A loop phenylalanine, its ring exposed beside a second phenylalanine and near an arginine, is the landmark of this site on an F5/8 type C domain-containing protein from Agaricomycetes.

Target sequence: MSVISSTTKLKVSSTLDKSTPRKSLIDRDPGTCWTSTQGLPQWIELTFAEPVVPEAIELTFQGGFVGTRVAVQVAIPGNEWRLLTSIYPEDVNRKQRFDISSSLDNAPITSMKLIFEESSDFFGRITIYDLDVFGKT

The starting design, a 67-residue minibinder: MKEKKILAEIVIYAPVDSDEEAEKFLDLVRLFQHKIHSKLGLNTNAKMSRLSENTVKVRLVIYKDIN

Every structure and binding outcome here comes from computation rather than experiment.

At the start, the binder's first helix runs from that landmark, target Phe123, past target Arg125 and Phe65 to target Tyr129. Its second strand makes backbone hydrogen bonds with target Gly63 and Asn93. Each variant is made from the best design so far, called the reference, and compared with it. Residues belong to the binder unless marked as the target's.

Q: How does the starting design respond to Ala22→Gly, Asp27→Ala, His37→Arg and Leu42→Val?

A: The variant is predicted to bind worse and is set aside. In the reference helix, Ala22 rests on target Phe123, Asp27 forms a salt bridge with target Arg125, and His37 meets target Asn93 and Tyr129. Loop residue Leu42 only grazes target Asn93. The variant cannot be placed reliably on the target, and no single mutation can be blamed.

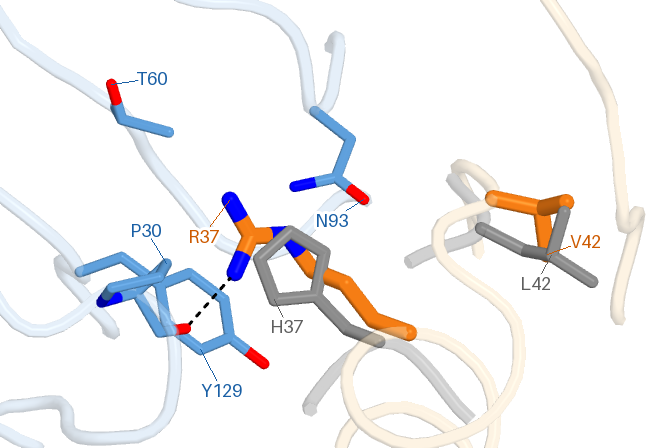
His37→Arg and Leu42→Val near target Asn93 and Tyr129, with old side chains gray, new ones orange and target residues blue. In every panel, a dashed line is a polar contact in that particular model; some don't hold up in repeat predictions, and the text doesn't count them.

Q: What happens with His37→Met and Asn45→Arg?

A: The calculation strongly disfavors the pair and finds no dependable binding arrangement. His37 had hydrogen-bonded to target Asn93, while Asn45, on the second strand, lay against target Gly63 and bonded to both backbone and side chain of target Asp91. A long arginine may be unable to copy those close polar contacts, though either mutation could be responsible.

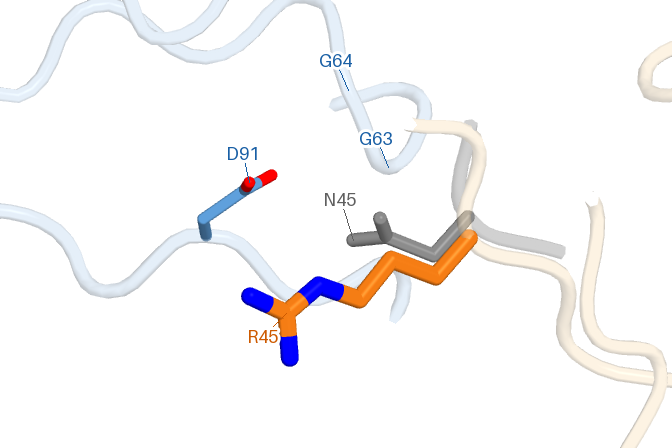
Asn45→Arg beside target Gly63, Gly64 and Asp91.

Q: What does His37→Phe do alone?

A: It is predicted to bind better and becomes the reference. The hydrogen bond to target Asn93 disappears, and the new ring packs against both that residue and target Tyr129. A larger, less polar aromatic face seems to be worth more here than the bond.

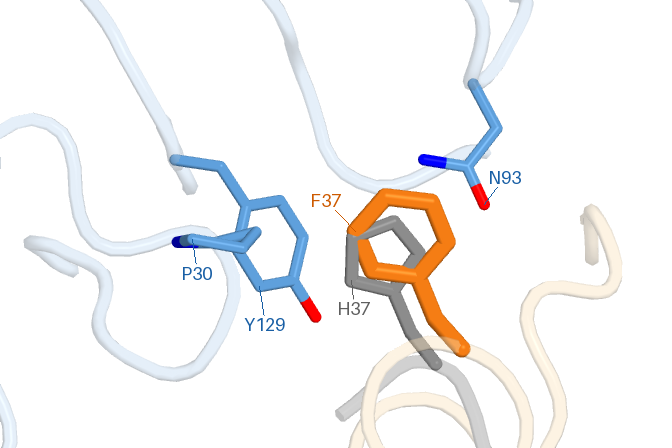
His37→Phe with target Pro30, Asn93 and Tyr129.

Q: How does Arg30→Gly, in mid-helix, fare?

A: It underperforms in silico and is dropped. The backbone hydrogen bond to target Gln62 survives, but packing against target Phe65 goes. Elsewhere, His34 trades its bond to target Tyr129 for contact with target Gly31 and Thr32. Lost packing and a more flexible helix probably outweigh any relief from removing a positive charge near target Arg125.

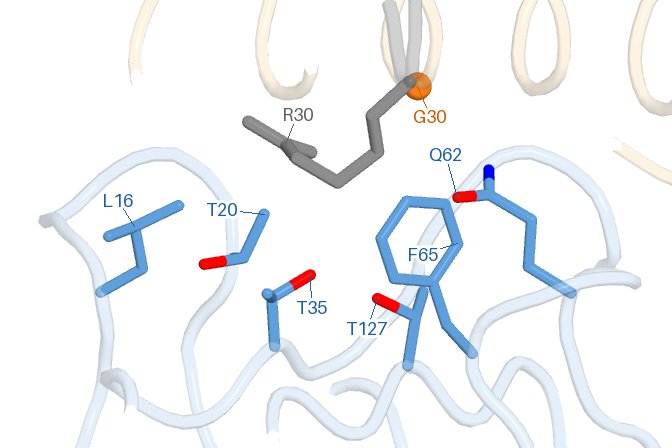
Arg30→Gly with target Thr35, Gln62 and Phe65.

Q: What is the effect of Ala22→Val?

A: The mutation is computed to be unfavorable, so alanine stays. Valine still touches target Phe123, but Asp19 loses that ring and Glu23 loses target Gln38. The branched side chain may hold this end of the helix slightly away from the surface.

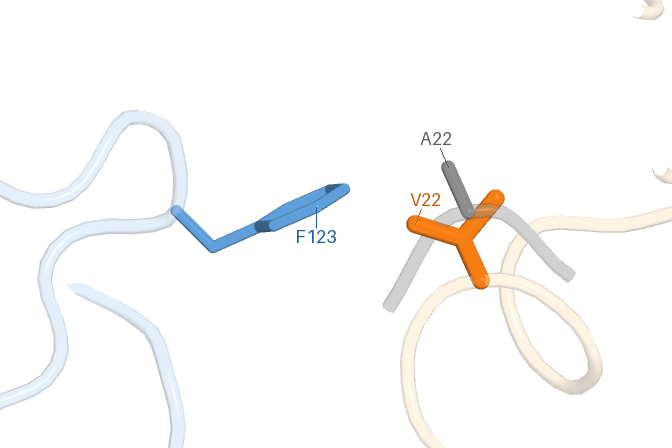
Ala22→Val beside target Phe123.

Q: How do Arg30→Leu and Asp65→Glu compare with the reference?

A: They are predicted to bind far worse, with no trustworthy model of the complex. In the reference, Arg30 leans on target Phe65, and Asp65, on the third strand, pairs with target Arg94. Both interactions are put at risk, so their contributions cannot be separated.

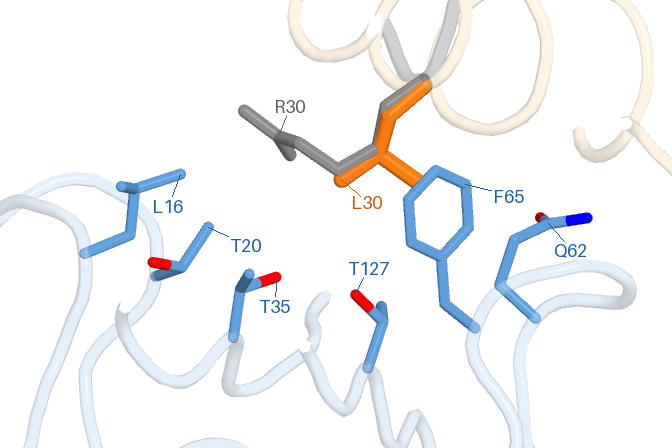
Arg30→Leu near target Thr35, Gln62 and Phe65.

Q: And Arg30→Met by itself?

A: This variant underperforms badly in silico, and its position on the target is uncertain. Methionine is long and flexible and avoids the like charge near target Arg125, yet it does not substitute. Together with the glycine and leucine variants, this suggests that arginine's reach or polar tip matters, although the contacts do not show how.

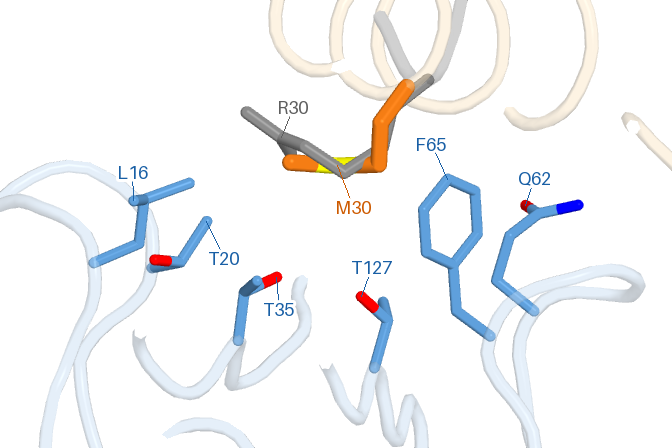
Arg30→Met near target Gln62, Phe65 and Thr127.

Q: What follows from Asp19→Glu, early in the helix?

A: Predicted binding is essentially unchanged, and the reference stands. Aspartate packs against target Phe123, whereas glutamate only brushes target Phe122 and Phe123. A longer acid apparently offers these rings nothing extra.

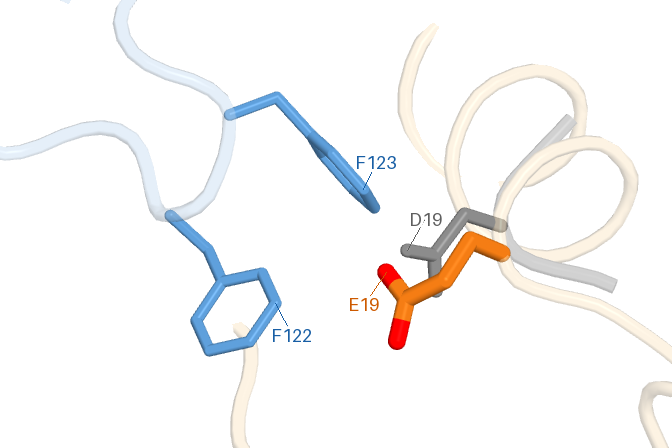
Asp19→Glu with target Phe122 and Phe123.

Q: What does the calculation make of Lys4→Tyr with Phe37→Leu?

A: It disfavors them heavily and yields no reliable placement. Lys4, on the first strand, had only skimmed target Val92, while Phe37 lay against target Asn93 and Tyr129. Losing the flat ring is the likelier cause, but the pairing leaves that unproven.

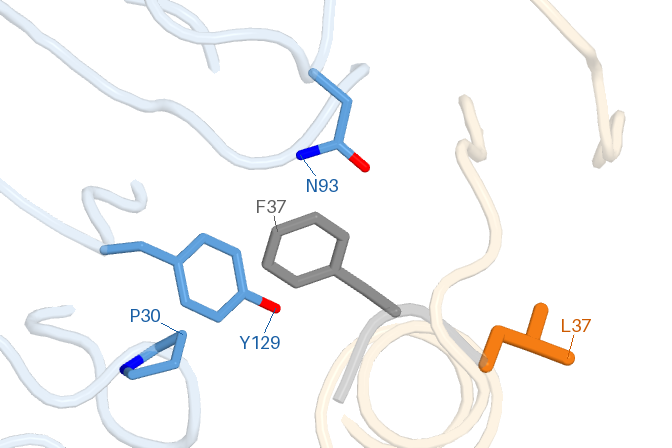
Phe37→Leu, laid onto the earlier design's pose, with target Pro30, Asn93 and Tyr129.

Q: How does the helix take Glu23→Asp?

A: The variant is predicted to bind worse and is not kept. Aspartate retains the salt bridge to target Arg125 and contact with target Phe123, but no longer reaches target Gln38. Leu26 also comes off target Phe123. With charge unchanged, the shorter reach or aspartate's poorer fit to a helix may be the cost.

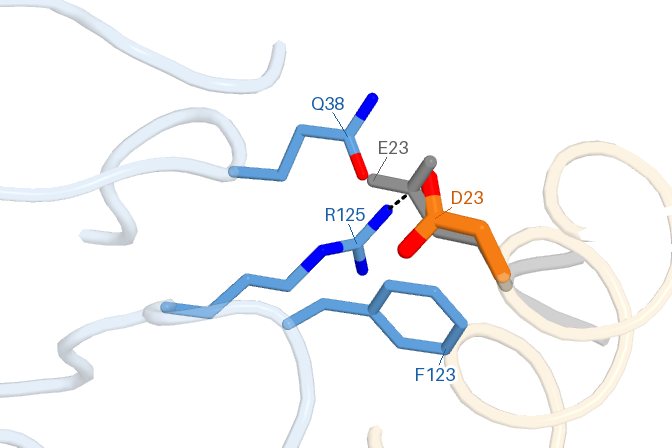
Glu23→Asp with target Gln38, Phe123 and Arg125.

Q: What about Met48→Leu, on the second strand?

A: Leucine outperforms methionine in silico and is carried forward. Both side chains lie against target Phe122 and Phe123, so the contacts alone do not explain the gain. Leucine may cover the rings with less flexibility to surrender.

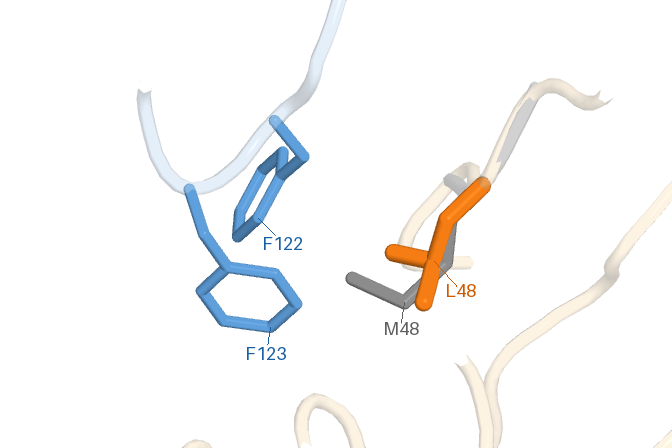
Met48→Leu beside target Phe122 and Phe123.

Q: What comes of Asp19→Met with Ser49→Thr?

A: The pair is favored by the calculation, and both enter the reference. Met19 reaches target Phe122 as well as Phe123, replacing a charge with a nonpolar chain suited to aromatic faces. Strand position 49 has no lasting target contact in either form. That points toward Met19, although threonine could help by steadying the strand.

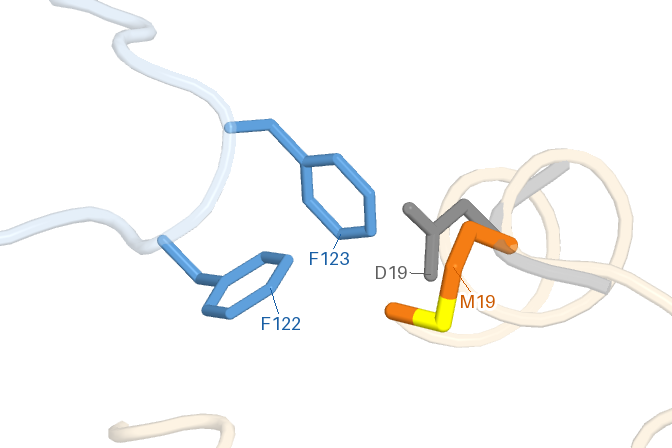
Asp19→Met beside target Phe122 and Phe123.

Q: Where does Glu23→Val leave the design?

A: It comes out about level in silico, so glutamate remains. Valine keeps contact with target Phe123 while giving up target Gln38 and the salt bridge to target Arg125. That bridge therefore looks dispensable, perhaps because nonpolar contact with the ring compensates in a way aspartate could not.

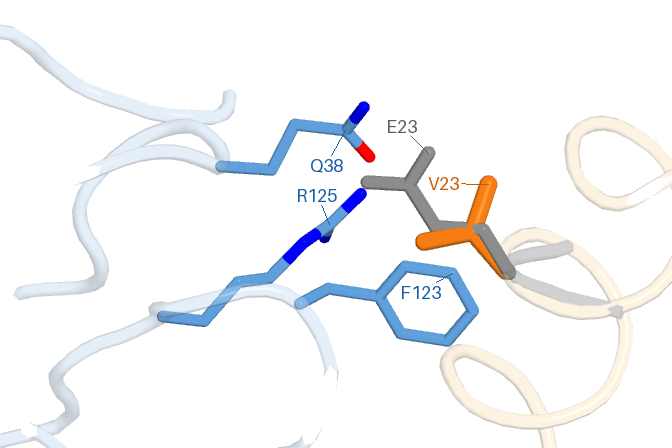
Glu23→Val with target Gln38, Phe123 and Arg125.

Q: How do Leu48→Ile and Arg50→Lys perform together?

A: They are computed to be unfavorable, and neither is retained. Ile48 still meets target Phe122 and Phe123, but Lys50 scarcely reaches target Phe122, against which arginine had packed. Thinner coverage of that ring or the altered branching at position 48 could account for the result.

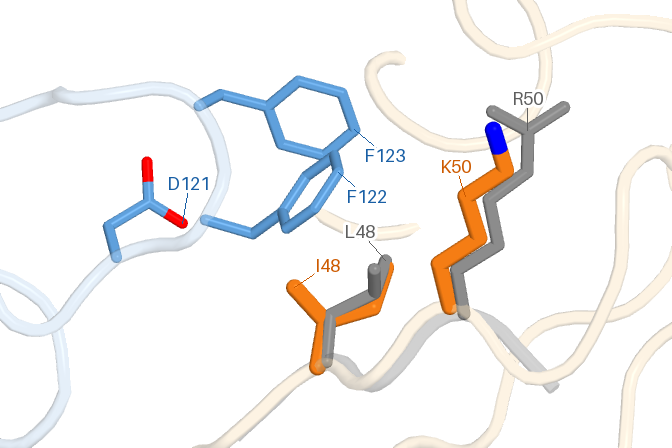
Leu48→Ile and Arg50→Lys with target Asp121, Phe122 and Phe123.

Q: What is the outcome of Asp27→Glu with Ala46→Arg?

A: The variant is predicted to bind far worse. Glu27 preserves the salt bridge to target Arg125. Arg46 gains packing with target Phe65 and a salt bridge to target Asp121, but loses alanine's backbone-to-backbone hydrogen bond with target Gly63. It also brings positive charge near target Arg125, which parts from Glu23. These disruptions plausibly outweigh the new contacts, though Arg46 is not tested alone.

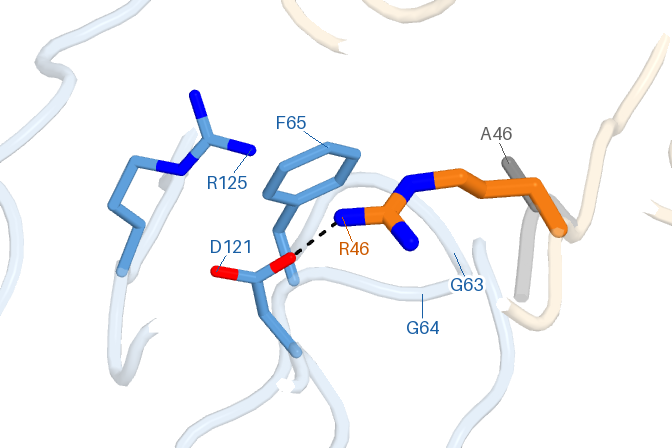
Ala46→Arg among target Gly63, Phe65, Asp121 and Arg125.

Q: How does Phe37→Glu compare?

A: The calculation disfavors it, and phenylalanine stays. Glutamate still touches target Asn93 and Tyr129, adding hydrogen bonds to the latter and to the backbone of target Gly63. However, His34 loses its bond to target Tyr129, and Thr44 its backbone bond to target Asn93. The new bonds seem to come at the expense of existing ones, and partly burying a charge may cost more.

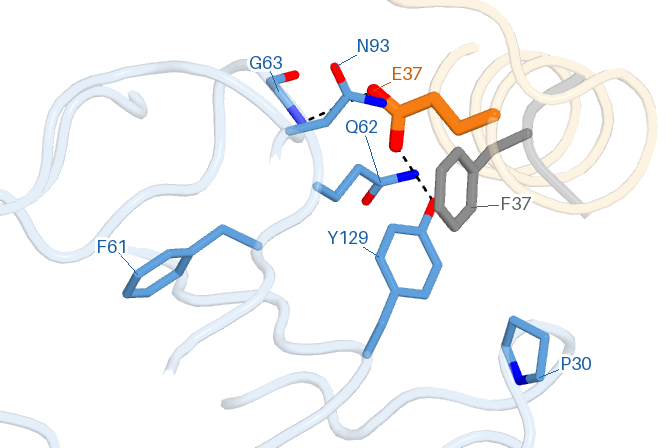
Phe37→Glu among target Gln62, Gly63, Asn93 and Tyr129.

Q: What results from Pro15→Asp, Leu26→Ser, Ser38→Val and Arg50→Ile?

A: The combination outperforms the reference in silico and replaces it. Ser26 exchanges leucine's packing on target Phe65 and Phe123 for a hydrogen bond to target Arg125, which now bonds to the backbone of Glu23 instead of forming a salt bridge with it. Val38 settles against target Gly31, where serine made only glancing contact. Ile50 maintains contact with target Phe122 as Met19 loses it, and position 15 has no steady partner. Both the polar rearrangement and the added nonpolar surface may help, but no mutation can claim the credit.

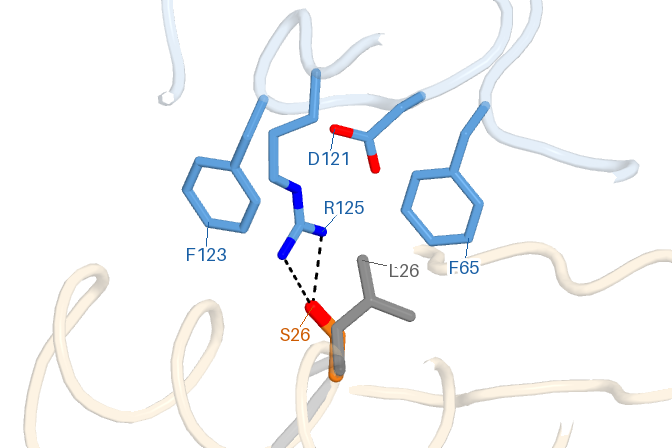
Leu26→Ser with target Phe65, Asp121, Phe123 and Arg125.

Q: What do Lys5→Glu and Asn54→His change?

A: Computed binding is about the same, and neither is adopted. Position 5, on the first strand, and position 54, in a loop, make no sustained target contact before or after. The backbone bond from Glu23 to target Arg125 lapses without evident penalty.

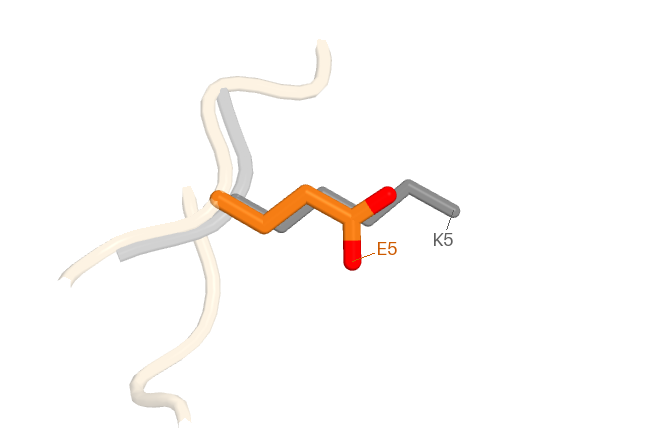
Lys5→Glu, with no target residue close enough to be drawn.

The best design overall carries Pro15→Asp, Asp19→Met, Leu26→Ser, His37→Phe, Ser38→Val, Met48→Leu, Ser49→Thr and Arg50→Ile. It is predicted to bind far better than the start, with a confidently modelled interface.

Its sequence: MKEKKILAEIVIYADVDSMEEAEKFSDLVRLFQHKIFVKLGLNTNAKLTILSENTVKVRLVIYKDIN

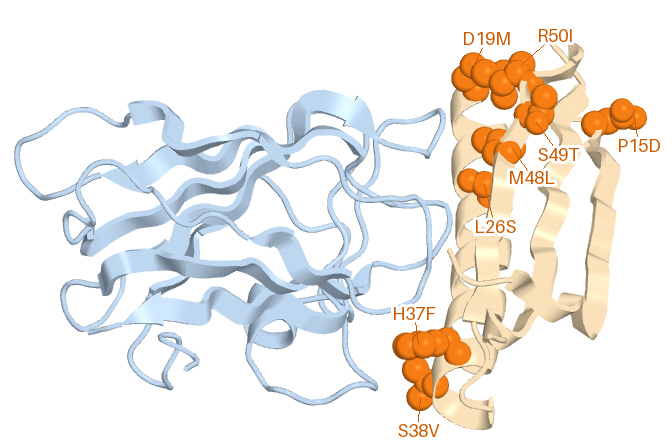
The whole final complex, with the target pale blue, the binder pale orange and side chains that differ from the start as orange spheres.

For this target, the predictions favor nonpolar cover over target Phe122 and Phe123: a small alanine at binder position 22, leucine at 48 and, on the evidence of combined mutations, methionine at 19 and isoleucine at 50. Position 23 accepts glutamate or valine. Farther along the helix, they favor arginine at 30 against target Gln62 and Phe65, and phenylalanine at 37 against target Asn93 and Tyr129. A small polar Ser26 facing target Arg125 and a nonpolar Val38 on target Gly31 are supported only as part of a group.

The favored designs also preserve the hydrogen bonds from His34 to target Tyr129 and from strand residues 44 to 46 to target Gly63, Asp91 and Asn93. The calculations argue against valine at 22, aspartate at 23, glycine or nonpolar chains at 30, nonaromatic residues at 37 and, less certainly, arginine at 45 or 46. They give little reason to add a salt bridge or hydrogen bond that costs the strand one of its backbone bonds to the target.